Mutating an antibody Fv against a Sediminispirochaeta response regulator

An aspartate on an acidic helix stands out at this site, lying where the antibody's VH and VL chains meet. It belongs to the target, a response regulator receiver protein from Sediminispirochaeta.

Target sequence: MLKVFFVDDDTSILNSFRRLLQYYRKQFDFSFFNNGNDAVASDIVPDVLITDAMMPGLSGMDLISLLKERIPGLITIILSGEVGASFPDELGIDYFLEKPCDVEDIIDILEKYEA

Starting Fv: VH: EVQLVQSGAEVKKPGASVKVSCKASGYTFEVYNIYWVRQAPGQGLEWIGEIRPYDDSTNFNEKFKSRATLTVDTSTSTAYLELSSLRSEDTAVYYCARRLYAYYWGQGTLVTVSS VL: DIQMTQSPSSLSASVGDRVTITCKASQNNFPLFAWFQQKPGKAPKGLIRSVDTLQSGVPSRFSGSGSGTDFTLTISSLQPEDFATYYCQQKRSGIYTFGQGTKVEIK

In silico complex, binder last:
Amino acid sequence: MLKVFFVDDDTSILNSFRRLLQYYRKQFDFSFFNNGNDAVASDIVPDVLITDAMMPGLSGMDLISLLKERIPGLITIILSGEVGASFPDELGIDYFLEKPCDVEDIIDILEKYEA
Amino acid sequence: EVQLVQSGAEVKKPGASVKVSCKASGYTFEVYNIYWVRQAPGQGLEWIGEIRPYDDSTNFNEKFKSRATLTVDTSTSTAYLELSSLRSEDTAVYYCARRLYAYYWGQGTLVTVSS
Amino acid sequence: DIQMTQSPSSLSASVGDRVTITCKASQNNFPLFAWFQQKPGKAPKGLIRSVDTLQSGVPSRFSGSGSGTDFTLTISSLQPEDFATYYCQQKRSGIYTFGQGTKVEIK
């Protein structure tokens, strides 16, 4: 079962996705964090990181950089509110989703990595 | 087996409205989005909009936003497209579809608009 | 404004040929990209989702690839049942857009 981190500092966005993703918990093991530091400190080793691009403290890009160094096979997904945003290739970001983003968009990506 | 069964063909006058139904079976209706597509004779596919049955949230092609209404009835597992202010250019086959994990399509509903 | 340009608009091929159809977006795309097959008088049928994921029951001669703005559907060895119209589709910012279609005809 894929272990998935969802990181966003906006609590209302986080709670909305928590409710909608509950229907997929038989397929995926979701952990939700409202900041990057708690995600880094977690005992869980994720297979997938989904993070907002812009967060106070550790940004989404900082979080990807830190976790990919520890977890070479980590799949990374950035959620961006900025239409047409781009990110440095050297970060190794696997997917970019523009907000507004539906839970089905996330599930469509995650299914590619189901065993 | 996932099935989407649509209502029968309709003939309408310009200025009227049409309501097409799409009855789903074989899965948990409220979990999966339904989207609507039309195809005018000899033309390609055109997306109209999408509805999430769980919370009735919708998203529309701007072209149809002022005339299209998407609804669901979870008690009957049925989605509806209503298109108002019909014109001859609205003559098309209208399809409902479910996207996630695999695309499942209804059989199509021909709507003919003629004076 | 997101637009999909599919090419070619039609092609003639023989059974056994390798067929390649391309889709280009006017802007960088998300990985939420799909291919559909449609035969006359029938609903579309899903072939490929998420750029390269083959749908269940679709023959392995079909494959998808691409990134950024350029996406490709390949049929490695065309079969008689593959003569149809093919559409690409993407989802970006909540909006779905179809290519205009590619009609594959028997030579």

Numbering runs sequentially along each chain, without an antibody scheme. All structures and outcomes here are computed, with binding predicted from a model's assessment of the interface and never measured. Each candidate is compared with the baseline, the best design so far. Binder residues carry a VH or VL label; the others are the target's.

Q: What does VL D52S do to the starting design?

A: Predicted affinity decreases. The aspartate in CDR-L2 forms a salt bridge with target K112, while the shorter, uncharged serine makes no lasting contact. Losing that charge pair probably explains the cost.

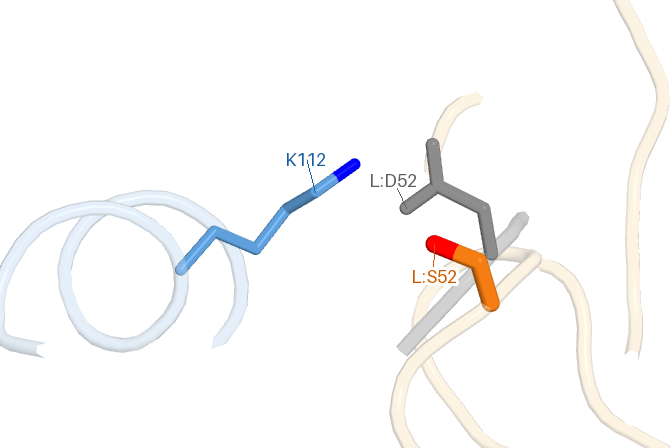
VL D52S beside target K112, with the old side chain in gray, the new one in orange and the target in blue. Only one of the repeated predictions is pictured each time, with dashes for its possible hydrogen bonds; the text counts only contacts that most of the models share.

Q: How does VH R99M fare in CDR-H3?

A: The modelled interaction gets weaker. Arginine lies against target E104 and forms salt bridges with D105 and D108. Methionine is long but neutral, and finds no steady partner on this acidic helix.

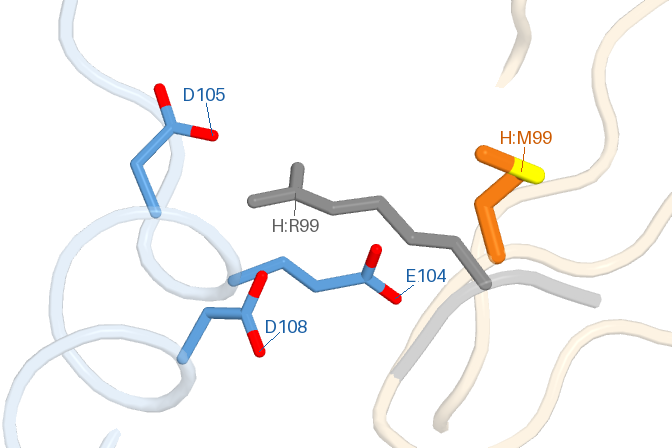
VH R99M with target E104, D105 and D108.

Q: What follows from VL S50D in CDR-L2?

A: The modelled interface deteriorates. Serine hydrogen-bonds to the backbone of target D108, rests against K112 and makes a backbone hydrogen bond with it. Aspartate only grazes D108, I109 and K112, perhaps because its charge is unwelcome so near D108.

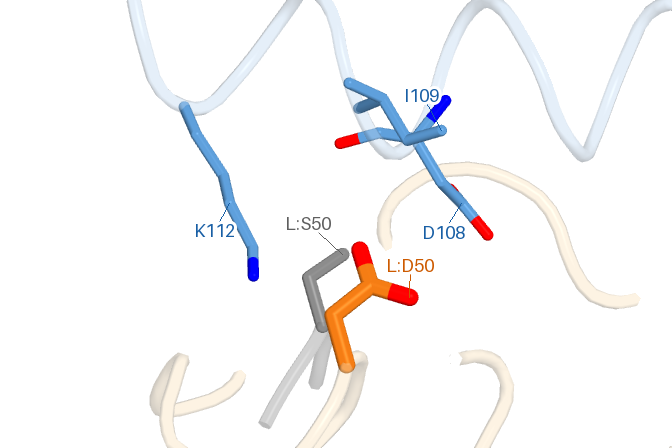
VL S50D with target D108, I109 and K112.

Q: What happens with VH N33G in CDR-H1?

A: It lowers predicted affinity. Glycine keeps the backbone hydrogen bond to target E104, but gives up asparagine's hydrogen bond to D102 and its packing against E104. The side chain evidently adds something the backbone cannot supply.

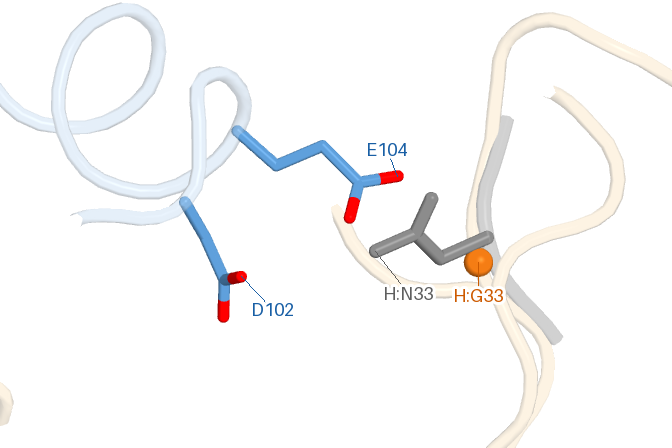
VH N33G with target D102 and E104.

Q: How does VH R99K compare?

A: The result is a weaker modelled interaction. Lysine stays positive but merely brushes target E104 and D108, without arginine's salt bridges. VH Y101 also loses its hold on target Q27. Arginine's reach and broad guanidinium group seem to matter along with its charge.

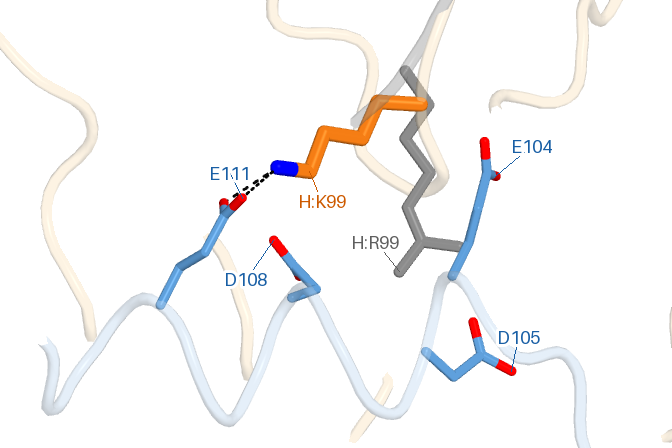
VH R99K with target E104, D105, D108 and E111.

Q: And VH L100Y, next along CDR-H3?

A: Predicted affinity falls. Leucine nestles among target Y24, E104, I107 and D108. Tyrosine trades the D108 contact for a hydrogen bond to E111, and CDR-H1 contacts rearrange, with VH N33 no longer packing against E104. The larger ring may disturb its neighbours' fit.

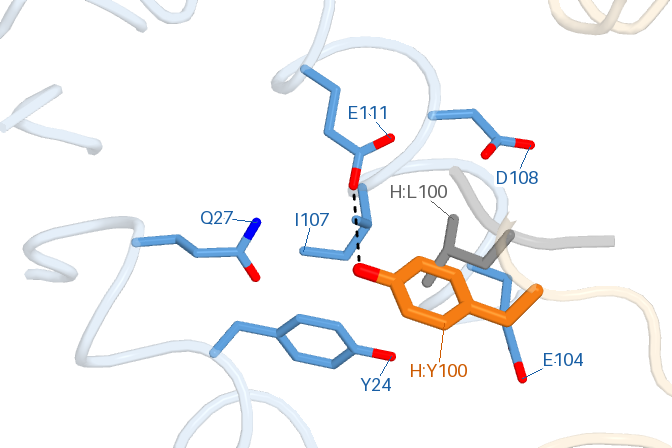
VH L100Y with target Y24, Q27, E104, I107, D108 and E111.

Q: What does VL F30I do in CDR-L1?

A: The modelled interface improves, and this candidate becomes the baseline. Phenylalanine leans on target F96, whereas isoleucine has no steady contact. However, VL N29 now lies against F96 and hydrogen-bonds to its backbone, and VL P31 meets L97. The loop appears to settle better along the target strand, even though VL R92 loses its salt bridge to E98 and VL S50 its hydrogen bond to D108.

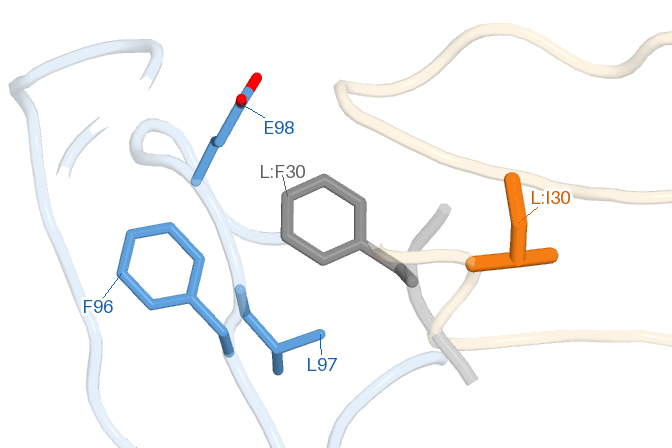
VL F30I with target F96, L97 and E98.

Q: How does the neighbouring mutation VL P31K turn out?

A: The modelled interaction weakens. Proline rests on target L97, while lysine touches Y95 instead. VL R92 regains its salt bridge, but VL N29 loses its hydrogen bond to F96, suggesting that rigid proline helps position the loop.

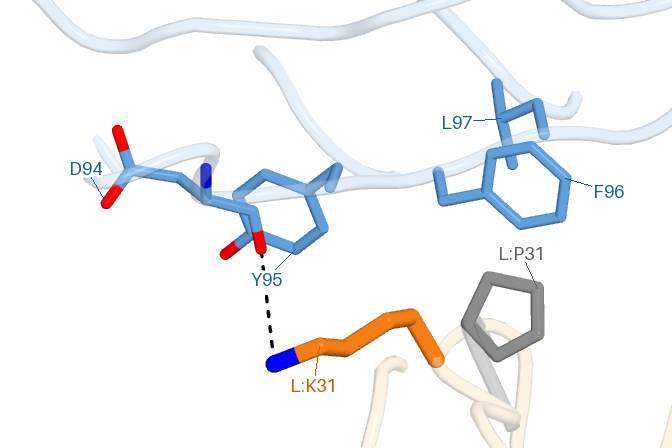
VL P31K with target D94, Y95, F96 and L97.

Q: What comes of VL T53V in CDR-L2?

A: Predicted affinity increases, so the mutation joins the baseline. Threonine scarcely reaches target K112, but valine packs against it. A methyl in place of the hydroxyl plausibly suits the lysine's hydrocarbon stem.

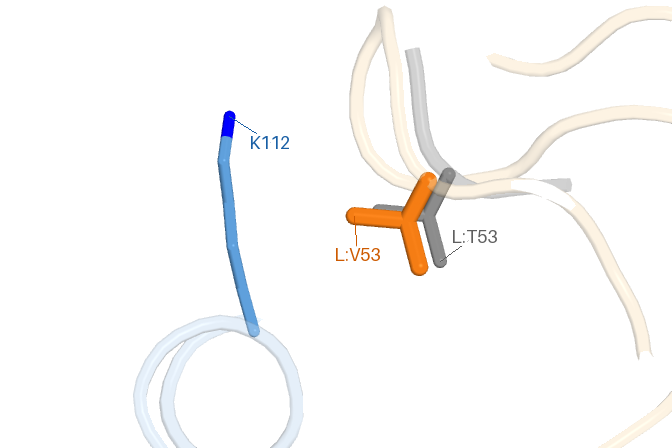
VL T53V with target K112.

Q: What is the effect of VL N29S in CDR-L1?

A: The modelled interface deteriorates sharply. Serine loses both the packing against target F96 and the hydrogen bond to its backbone, probably because it is too short. VL P31 shifts from L97 to Y95, and renewed contact between VL R92 and E98 does not compensate.

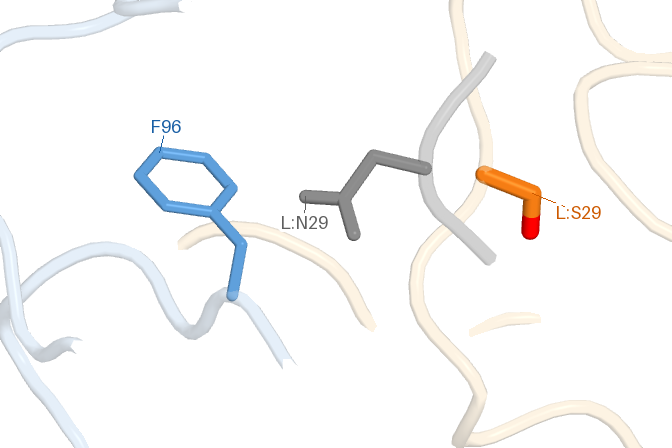
VL N29S with target F96.

Q: What about VL N29V?

A: Predicted affinity decreases. Valine has no amide to offer the backbone of target F96 and makes no stable contact, while VL P31 again moves to Y95. Both replacements point to asparagine as an anchor for this loop.

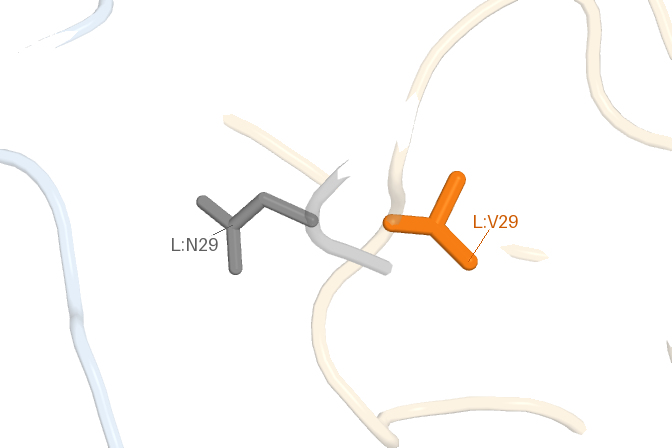
VL N29V, with the old binder laid onto the new pose and no target residue near enough to draw.

Q: How does VH N33A fare?

A: It weakens the modelled interaction. Like glycine, alanine retains only the backbone hydrogen bond to target E104, and its methyl cannot hydrogen-bond to D102. Salt bridges from VH R99 to E104 and from VL R49 to D108 also disappear.

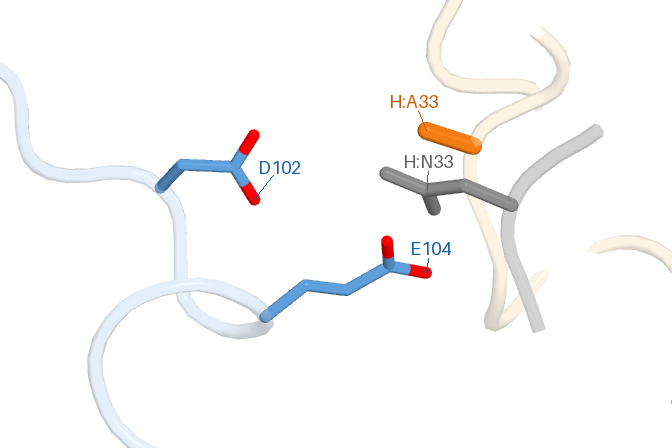
VH N33A with target D102 and E104.

Q: What does VH Y103F do in CDR-H3?

A: Predicted affinity is about the same, and the baseline keeps tyrosine. That residue only skims target D108, and phenylalanine makes no regular contact, so the hydroxyl seems to contribute little.

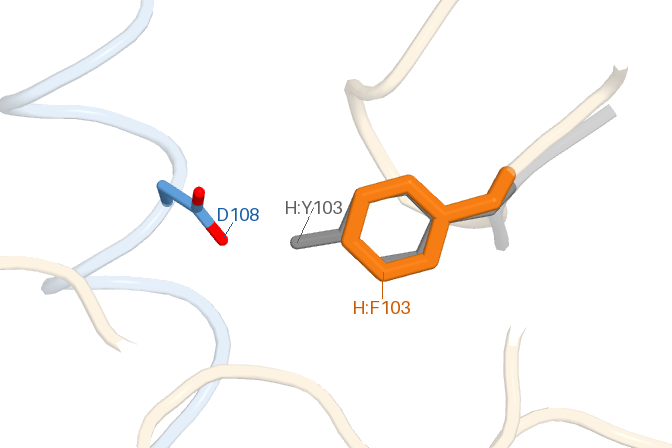
VH Y103F with target D108.

Q: What happens with VL I30G?

A: The modelled interface gets worse. Neither residue holds the target, so direct contacts do not explain it. Nearby packing grows, but salt bridges from VH R99 to target E104 and from VL K91 to D102 are lost. Glycine may leave CDR-L1 too flexible.

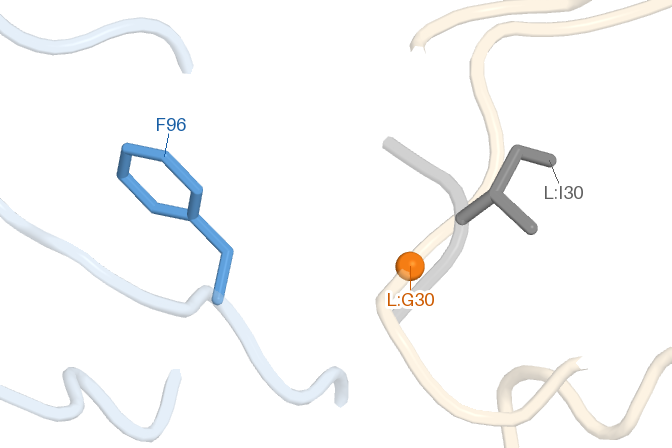
VL I30G with target F96.

Q: How does VH R99N turn out?

A: Predicted affinity drops steeply. In this baseline, arginine forms salt bridges with target E104, D105 and D108. With asparagine, the model cannot place the Fv reliably, so its contacts are unknown. A short, neutral side chain presumably cannot serve this acidic cluster.

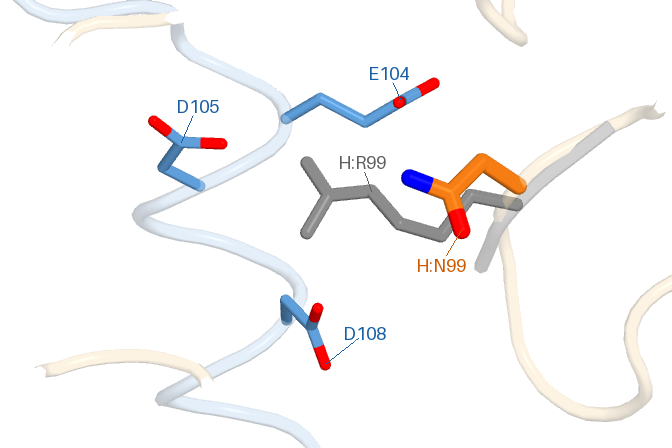
VH R99N laid onto the earlier design's pose, with target E104, D105 and D108.

Q: What follows from VH N33P?

A: The modelled interaction gets weaker. Proline still touches target E104, but lacks both the backbone NH and the side-chain amide, and the hydrogen bonds to E104 and D102 vanish. New E104 contacts from VH R52 and VH Y54 do not make up the difference. Every replacement tried here loses the D102 bond, a likely common cause.

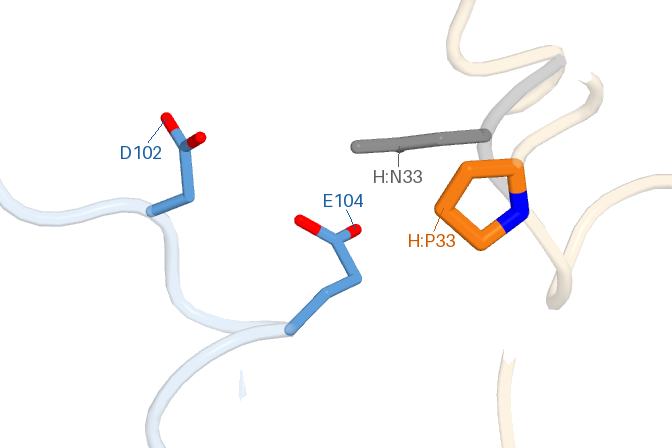
VH N33P with target D102 and E104.

Q: What is the effect of VL G94L in CDR-L3?

A: The modelled interaction gets stronger, and the mutation is kept. Glycine has no steady contact, while leucine lies against target P100 and D102. It appears to fill unused space, giving the proline ring a nonpolar partner without disturbing other contacts.

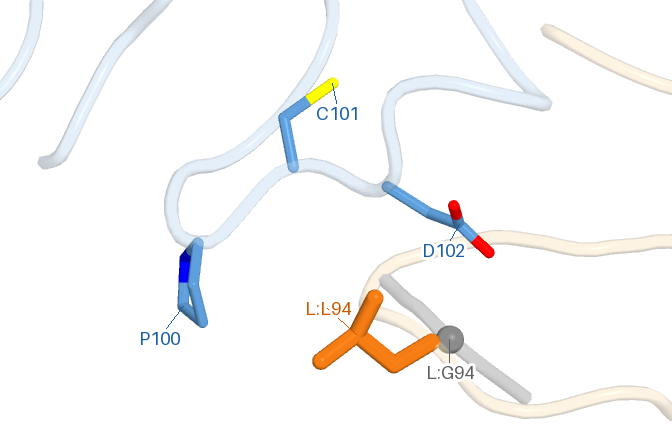
VL G94L with target P100, C101 and D102.

The best design overall carries VL F30I/T53V/G94L, with VH unchanged. Its interface is confidently modelled, and its predicted affinity is far higher than at the start.

Final Fv: VH: EVQLVQSGAEVKKPGASVKVSCKASGYTFEVYNIYWVRQAPGQGLEWIGEIRPYDDSTNFNEKFKSRATLTVDTSTSTAYLELSSLRSEDTAVYYCARRLYAYYWGQGTLVTVSS VL: DIQMTQSPSSLSASVGDRVTITCKASQNNIPLFAWFQQKPGKAPKGLIRSVDVLQSGVPSRFSGSGSGTDFTLTISSLQPEDFATYYCQQKRSLIYTFGQGTKVEIK

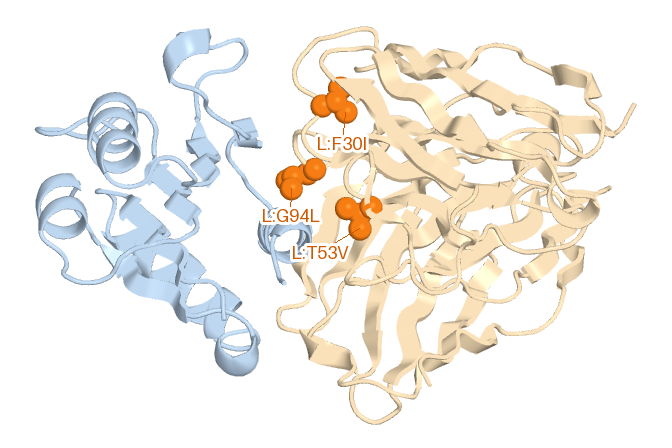
The whole final complex, with the target in pale blue, the binder in pale orange and the side chains that differ from the start as orange spheres.

Q: What does this target want from a binder?

A: The predictions favor arginine at VH 99 facing the acidic cluster of E104, D105 and D108. They also favor asparagine at VH 33 for D102 and at VL 29 for the backbone of F96. Leucine at VH 100 suits the patch around Y24 and I107. Around K112, they prefer serine at VL 50, aspartate at VL 52 for the charge and valine at VL 53 for packing. Isoleucine at VL 30 and proline at VL 31 seem to shape CDR-L1, while leucine at VL 94 covers P100.

The same predictions argue against replacing VH R99, even with lysine, or removing either asparagine's amide. Also best avoided are tyrosine at VH 100, an acid at VL 50, loss of the acid at VL 52, glycine at VL 30 and lysine at VL 31.